Interviewer: What is the target, and where does the binder sit?

Designer: It is 2-dehydropantoate 2-reductase from Enterobacterales, possibly just one domain of it. The site is a largely hydrophobic strand with the helices and loops around it. Every structure and binding effect here is a computed estimate, plausible but unmeasured.

Interviewer: The target sequence is: MKITILGCGALGQLWLAKLYQQGHDVQGWLRVPQPFCAVNVIEPDGTSFNRNLPTNDPEHLRQSELLLVTLKAWQVSSAVTALLPKLNPRCAILLLHNGIGDSRGVATA

The starting minibinder, 81 residues long, is: DDEFDKEARKKYEEIKDNYNGTYRRFIFAKFEDNKIRFSMFLKNRVFSDEIPLTKEPLTLDDIIKIIMSFIKKVKELEENQ

This is the structural model for those sequences.
């Protein structure tokens, strides 16, 4: 599945890492474009995932089936609105309520 | 009850008011101690669902499979409209 993760903070990196490891075609999307999203995550078994993942590719965004929003609540509406014209009409936009940290069972378990 | 549903609706309306076009599939998810709650906005209708979490700890892989399964269900509902 093609997936764009909106945000490359701690929560965004956890989702990027896990979705990448599961074989999904992932990218990050940053409001201020960067060459890549540097993903650094410590797995529960003590191993680390460290990889630079692609960002801000408009064609990938247009082909994305999921936009996963990992931004803080006050950033969500403006950031999503800016992307709406660029999305595939079939794209699902998934918002996490209260967007707080790692829902620890999700990120570290 | 409904603070989750109120927040989801508020966020949806804020985004809708800023974009005069085709409505998108907006899915709001909340992780609670014993379930994942979903609210989906599709063509001005709201669909809500819950996926129970077992009392045993779920792995991150399990949770991602649940979320991806829900997204697949949402796409099927859209195709049947």
């Amino acid at each position: 599945m093609k997936i764009t993760i909106l945000g490359c903070g701690a929560l965004g990196q956890l989702w990027l890492a896990k979705l990448y490891q599961q074989g999904h075609d992932v990218q990050g999307w940053l409001r201020v474009p960067q060459p890549f999203c540097a993903v650094n995550v410590i797995e529960p078994d003590g191993t680390s995932f460290n990889r630079n993942l692609p960002t801000n590719d408009p064609e990938h965004l247009r082909q994305s089936e999921l936009l996963l929003v990992t931004l803080k609540a006050w950033q969500v509406s403006s950031a999503v609105t800016a992307l709406l014209p660029k999305l595939n009409p079939r794209c699902a936009i998934l918002l996490l309520h209260n967007g707080i940290g790692d829902s620890r069972g999700v990120a570290t378990a | 009850d409904d603070e989750f549903d109120k927040e989801a609706r508020k966020k949806y309306e804020e985004i809708k008011d800023n974009y005069n076009g085709t409505y998108r599939r907006f899915i709001f998810a909340k992780f609670e101690d014993n379930k994942i709650r979903f609210s989906m906005f599709l063509k001005n209708r709201v669909f809500s669902d819950e996926i129970p979490l077992t009392k045993e700890p779920l792995t991150l892989d399990d949770i991602i499979k649940i979320i991806m399964s829900f997204i697949k269900k949402v796409k099927e509902l859209e195709e049947n409209q």

Binder Phe26, in the first strand, rests against target Ile93. Does Phe26→Val give better predicted affinity?

Designer: No, about equal. Valine touches target Leu95 instead, perhaps trading one hydrophobic contact for another. The parent sequence, meaning the best design so far, changes only when a candidate improves on it.

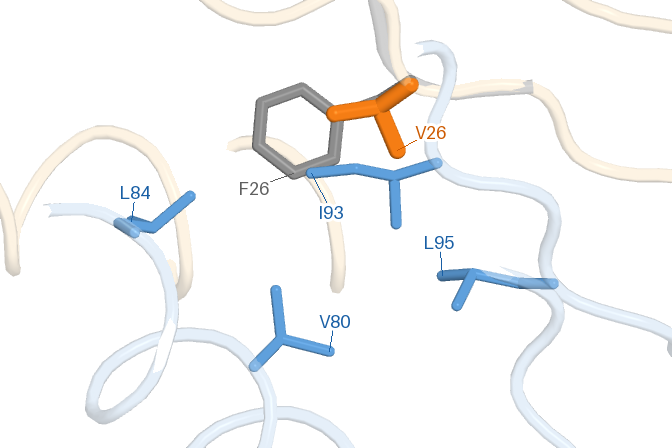
Phe26→Val near target Ile93 and Leu95, with the old side chain gray, the new one orange and target residues blue. Throughout, dashed lines are the polar contacts of just the one model drawn; some don't hold up in repeat predictions, and the text doesn't count them.

Interviewer: Binder loop residue Tyr19 grazes target Leu84. Would Tyr19→Phe bind better or worse?

Designer: Neither, by prediction. Without its hydroxyl, the ring settles against that leucine, but binder Arg24 loses contact with target Ile93. Gains and losses may cancel.

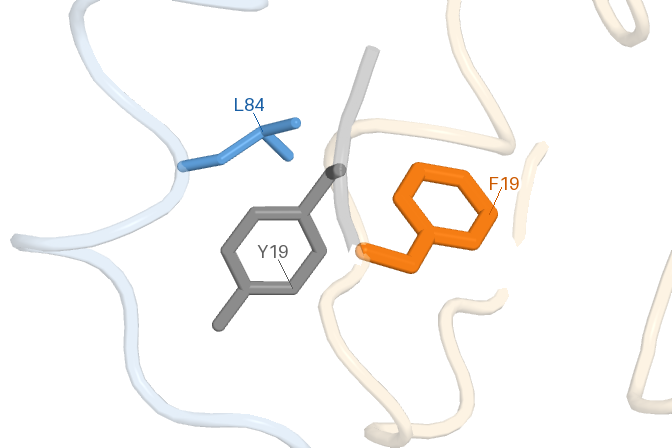
Tyr19→Phe beside target Leu84, with the old binder overlaid on the new pose.

Interviewer: Lys75, in the binder's second helix, forms a salt bridge with target Glu65. Does Lys75→Arg change the hold?

Designer: Not really; the modelled hold is as before. Arginine keeps the bridge and adds a hydrogen bond to the glutamate's backbone, so either positive side chain seems to serve.

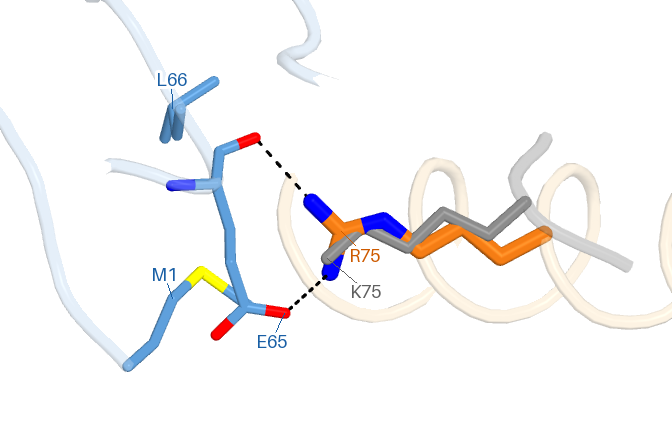
Lys75→Arg with target Met1, Glu65 and Leu66.

Interviewer: Binder Leu58 lies in a loop, without consistent target contact. Is Leu58→Trp an upgrade?

Designer: More of a predicted sidegrade. Tryptophan only brushes target Gly105, probably burying too little of its ring to matter.

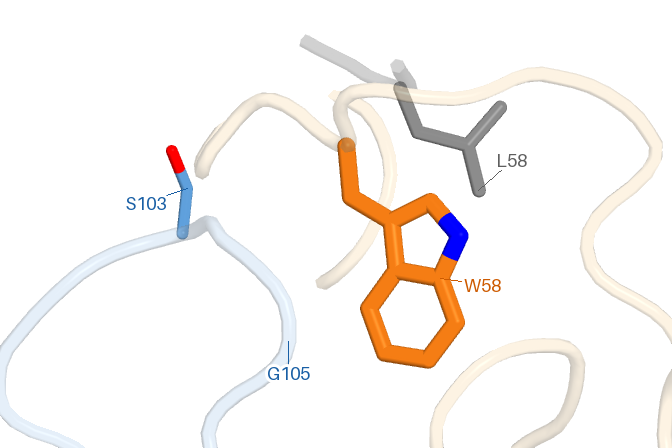
Leu58→Trp near target Ser103 and Gly105.

Interviewer: Ile64, in the binder's second helix, sits against target Trp15, Lys18, Leu19 and Gln22. Would Ile64→Met improve our hit?

Designer: No, it computes as a lateral change. Methionine loses target Gln22 but keeps the others, suggesting that this patch accepts either hydrophobic shape.

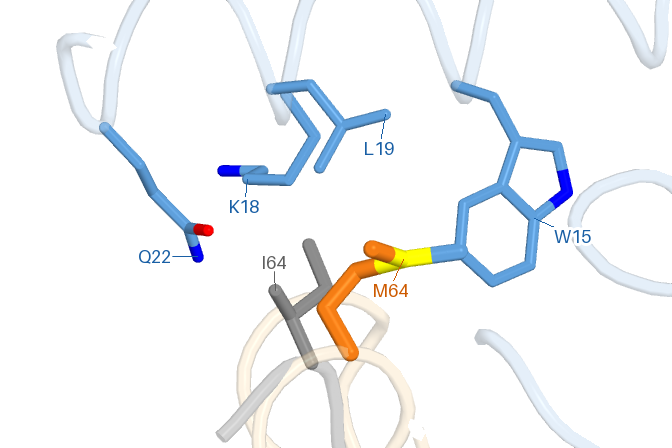
Ile64→Met among target Trp15, Lys18, Leu19 and Gln22.

Interviewer: Binder strand residue Ile27 pairs its backbone with target Ile93 and Leu95 and leans on Leu94 between them. Does Ile27→Trp give better affinity?

Designer: No, far poorer predicted affinity. No reliable bound arrangement emerges, so its contacts are unknown. The bulky ring may simply not fit where the strands meet.

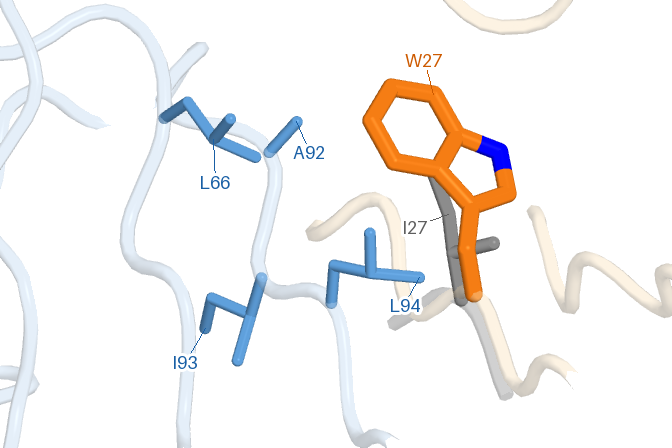
Ile27→Trp with target Leu66, Ala92, Ile93 and Leu94.

Interviewer: Along that strand, binder Ala29 makes backbone hydrogen bonds with target Leu95 and His97. Would Ala29→Glu bind better or worse?

Designer: Worse than the parent sequence, in the prediction. Glutamate reaches target Leu96 and Ile100, but those backbone bonds disappear, as does the contact between binder Lys30 and target His97. A larger, charged group among hydrophobic neighbours likely disturbs the pairing.

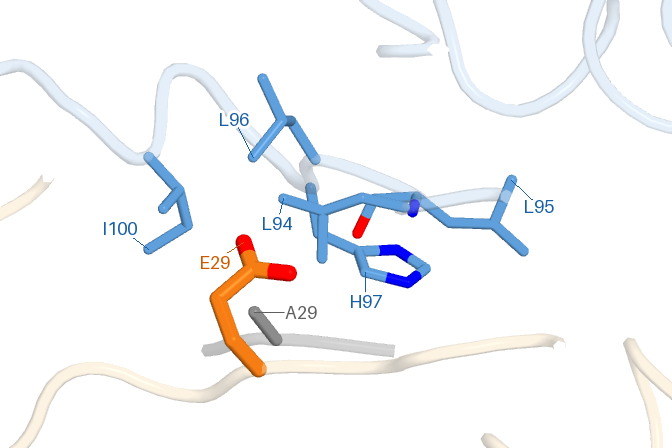
Ala29→Glu near target Leu95, Leu96, His97 and Ile100.

Interviewer: Lys11, in the binder's first helix, hydrogen-bonds to the backbone of target Ala73. With Lys11→Leu, does the binder hold on differently?

Designer: No, the expected hold is much the same. Leucine cannot make that bond and lies against target Ser77, which may compensate in this setting.

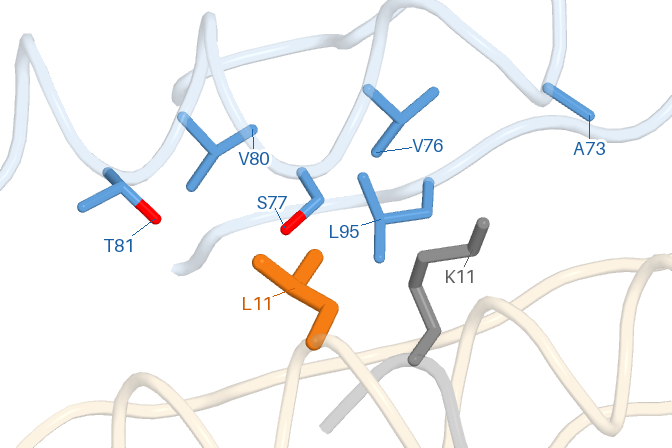
Lys11→Leu with target Ala73, Val76 and Ser77.

Interviewer: Binder Arg25, in the loop just before the strand, touches target Arg90 and Ala92. It also bonds to the backbones of target Arg90 and Ile93. Is Arg25→Pro an upgrade?

Designer: Yes, a large predicted upgrade, and this candidate becomes the parent sequence. Proline gives up target Arg90 but keeps the Ala92 contact and the Ile93 backbone pairing. Binder Arg24 switches its hydrogen bonding from the backbone of target Leu84 to those of Asn88 and Cys91, and binder Phe31 gains target Leu96. Proline's ring restricts its own backbone, which may set up the entry into the strand.

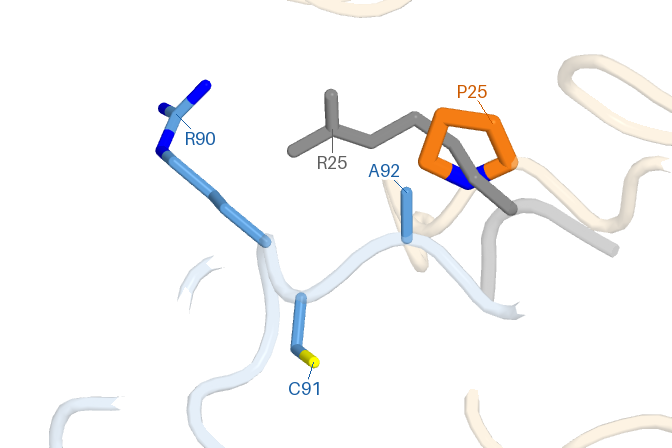
Arg25→Pro beside target Arg90, Cys91 and Ala92.

Interviewer: In this parent sequence, binder Tyr19 has no lasting target contact. Would Tyr19→Gly improve our hit?

Designer: No, the predicted change is lateral. Glycine makes no lasting contact either, so the ring appears dispensable here.

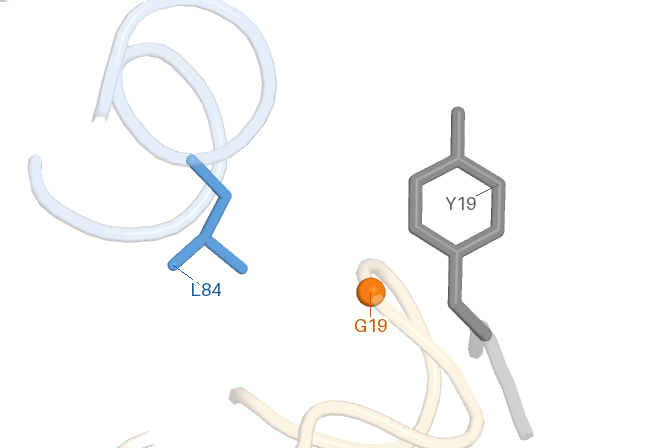
Tyr19→Gly near target Leu84, with the old binder overlaid on the new pose.

Interviewer: Glu14, in the binder's first helix, touches and hydrogen-bonds to target Ser77. Does Glu14→Tyr raise affinity?

Designer: No, computed affinity is about equal. Tyrosine stays against the serine without the bond, which may be worth little where water can compete for it.

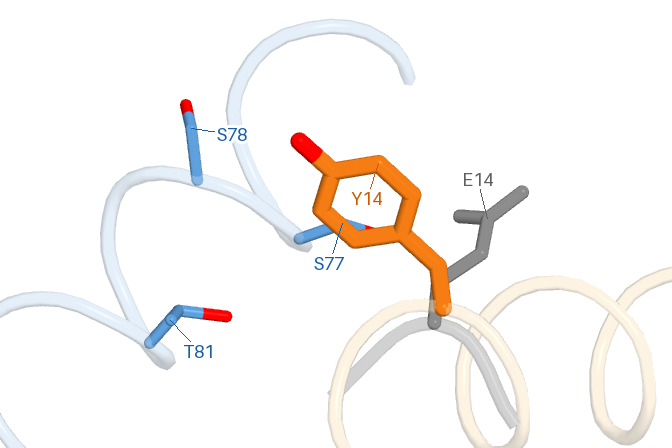
Glu14→Tyr with target Ser77, Ser78 and Thr81.

Interviewer: Binder Pro25 rests on target Ala92 and pairs with the backbone of target Ile93. Would Pro25→Ile bind better or worse?

Designer: It is predicted to bind far worse. Isoleucine keeps both interactions, so they don't explain the drop, though binder Arg24 returns to the backbone of target Leu84 and lets go of Cys91. Since arginine and isoleucine both trail proline, backbone shape is the likelier explanation.

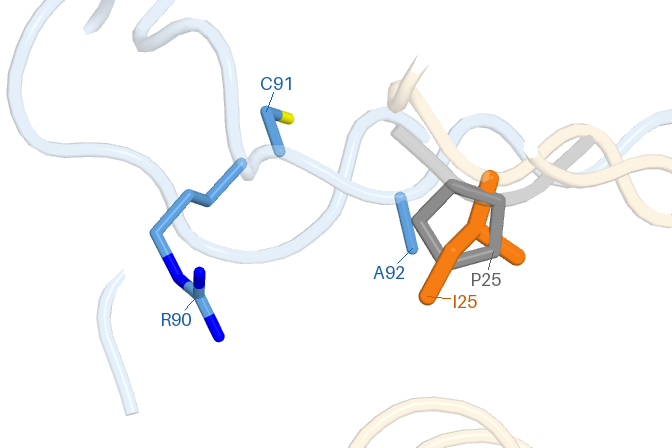
Pro25→Ile beside target Arg90, Cys91 and Ala92.

Interviewer: Glu79, late in the binder's second helix, just skims target Arg90. Is Glu79→Ser an upgrade?

Designer: A sidegrade, as modelled. Serine's contact is equally faint, suggesting that the negative charge contributes little.

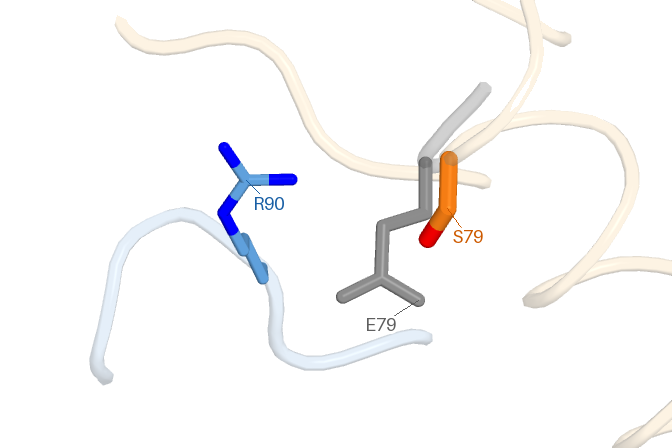
Glu79→Ser near target Arg90.

Interviewer: Binder Lys75 now lies against target Glu65 and Ala92, and bonds to the backbones of target Glu65 and Arg90. Would Lys75→Tyr improve our hit?

Designer: No, it is a large predicted setback. Tyrosine touches the same neighbours and bonds to the backbones of target Glu65 and Ala92, while binder Phe31 loses its contact with target Leu96 and its bond to Asn98. Given that arginine is tolerated in the starting design, a flexible, positive side chain probably suits this spot beside a glutamate better than a neutral ring.

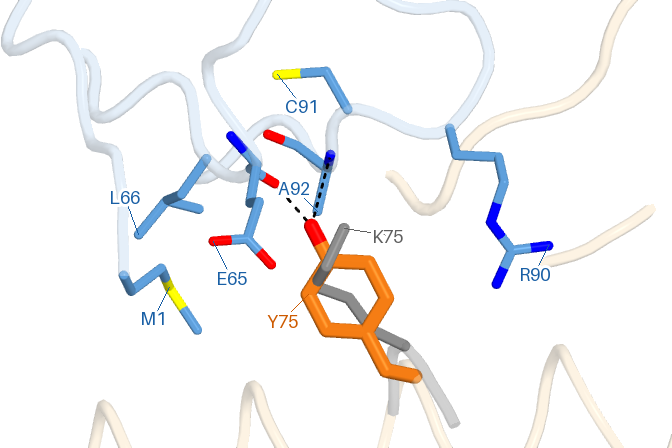
Lys75→Tyr among target Glu65, Arg90 and Ala92.

Interviewer: Binder strand residue Phe31 covers target Leu96, Asn98, Gly99 and Ile100, with a backbone bond to that asparagine. Does Phe31→Val alter the hold?

Designer: Not really, according to the prediction. Valine scarcely reaches target Ile100, so the ring's broad contact seems less important than it looks.

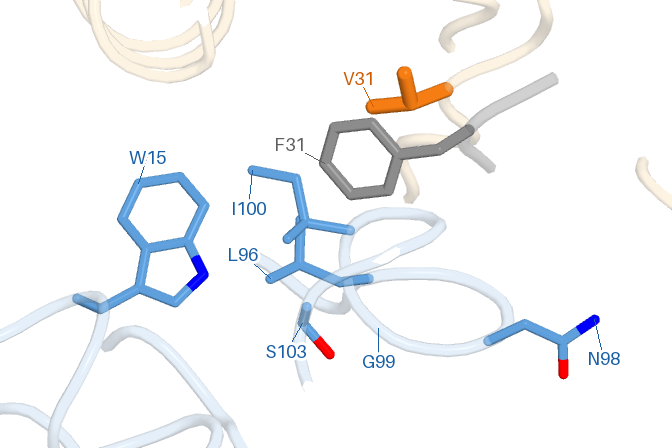
Phe31→Val with target Leu96, Asn98, Gly99 and Ile100.

Interviewer: With Pro25 in the binder, its Lys11 rests against target Val76. Does Lys11→Leu give better affinity in this setting?

Designer: No, far poorer modelled affinity. Leucine keeps target Val76 and adds Leu95, but elsewhere binder Arg24 loses target Leu84, binder Leu60 loses target Ile100, and binder Phe31 loses its backbone bond. The same substitution is neutral in the starting design, and local contacts don't explain the difference. Perhaps this parent sequence is more sensitive to a shift of the helix.

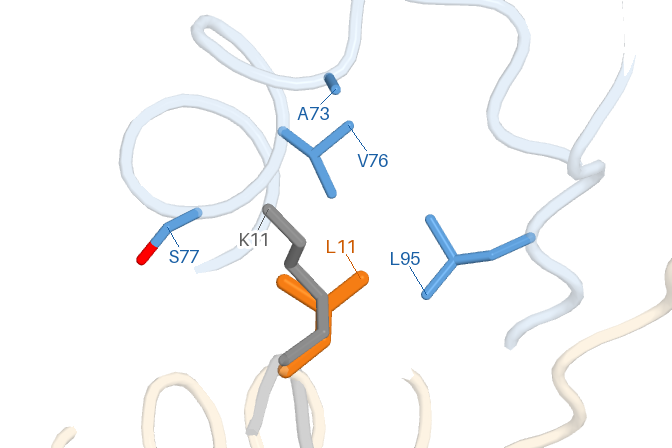
Lys11→Leu near target Ala73, Val76, Ser77 and Leu95.

Interviewer: Back at binder Glu79, with its glancing contact to target Arg90, would Glu79→Met bind better or worse?

Designer: Neither; expected binding is about the same. Methionine hardly meets the arginine either, so this position looks peripheral whether charged, polar or hydrophobic.

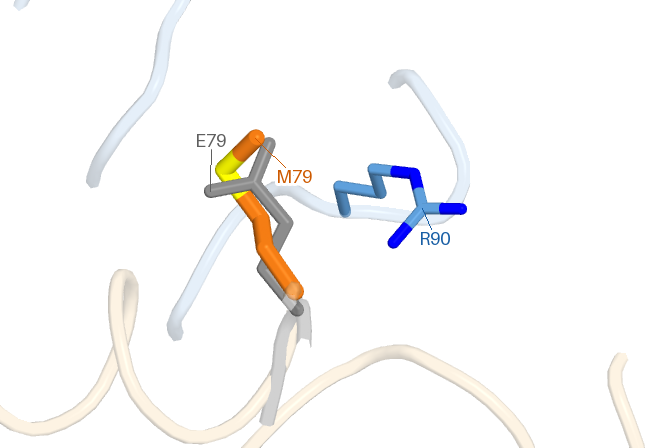
Glu79→Met near target Arg90.

Interviewer: Binder Phe26 still leans on target Ile93, but now follows a proline. Does Phe26→Val change the hold here?

Designer: Yes, it is predicted to hold on better, and this candidate becomes the parent sequence. Valine only lightly touches target Ile93 and Leu95, so added contact is not the explanation. Valine favors strand geometry, which might pay off only once proline constrains the preceding position. That would fit its neutral result beside arginine.

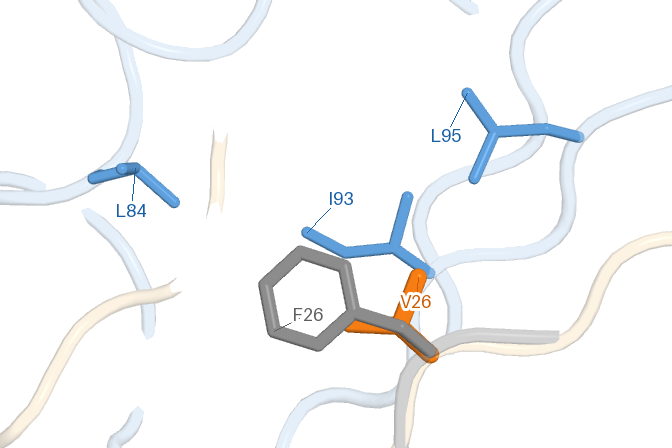
Phe26→Val with target Leu84, Ile93 and Leu95.

Interviewer: Binder Phe31 still spans target Leu96, Asn98, Gly99 and Ile100, and keeps its backbone bond. Is Phe31→Val an upgrade on this parent sequence?

Designer: No, a computed sidegrade. Valine rests on target Ile100 and its backbone bonds to target Ser103, so a smaller hydrophobic residue again seems sufficient.

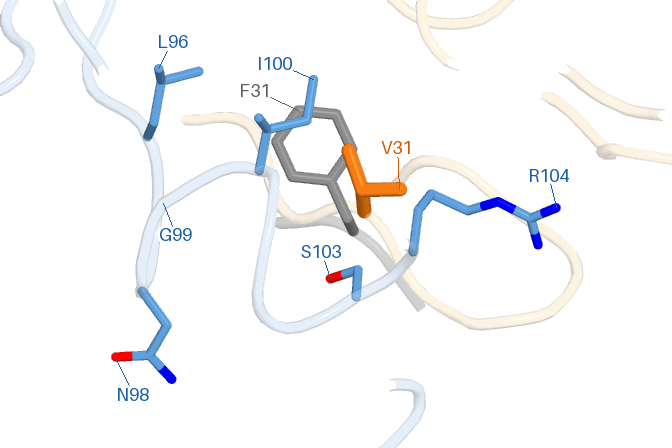
Phe31→Val near target Leu96, Asn98, Ile100 and Ser103.

Interviewer: Which design comes out best overall?

Designer: The one carrying Arg25→Pro + Phe26→Val. It is predicted to bind far better than the start, with a confidently modelled interface.

Its sequence is: DDEFDKEARKKYEEIKDNYNGTYRPVIFAKFEDNKIRFSMFLKNRVFSDEIPLTKEPLTLDDIIKIIMSFIKKVKELEENQ

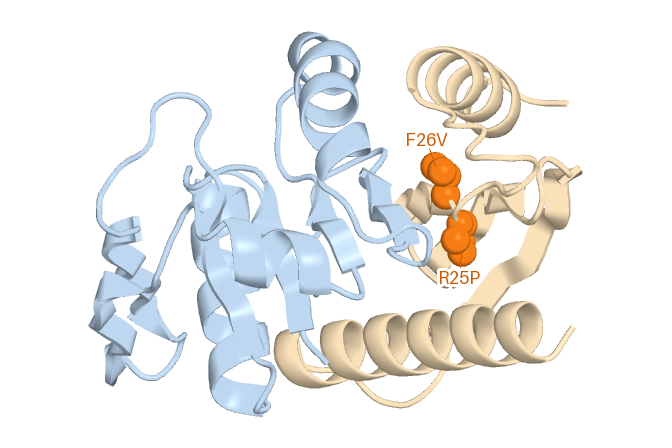
The whole final complex, with the target pale blue, the binder pale orange and the side chains from Arg25→Pro + Phe26→Val as orange spheres.

Interviewer: So what does this target want from a binder?

Designer: The predictions favor backbone pairing, with binder Pro25, Ile27 and Ala29 running along target Ile93, Leu95 and His97. In the binder, they prefer proline at 25, valine at 26 once that proline is present, a moderately sized hydrophobic residue at 27 and a small one at 29.

The helices support that pairing. Binder Ile15 meets target Val80 and Leu95, while binder Leu60, Ile64, Ile67, Met68 and Ile71 form a hydrophobic face over the region around target Trp15, Leu19 and Leu66. Binder Asp61 offers a negative charge to target Lys18, and binder position 75 appears to want a flexible, positive side chain. Binder positions 14, 19, 31, 58 and 79 tolerate the substitutions tried, without predicted gain.

In the binder, the predictions argue against isoleucine at 25, tryptophan at 27, glutamate at 29, tyrosine at 75 and, alongside Pro25, leucine at 11. They also favor revisiting neutral substitutions when the parent sequence changes, since the same swap can then help or hurt.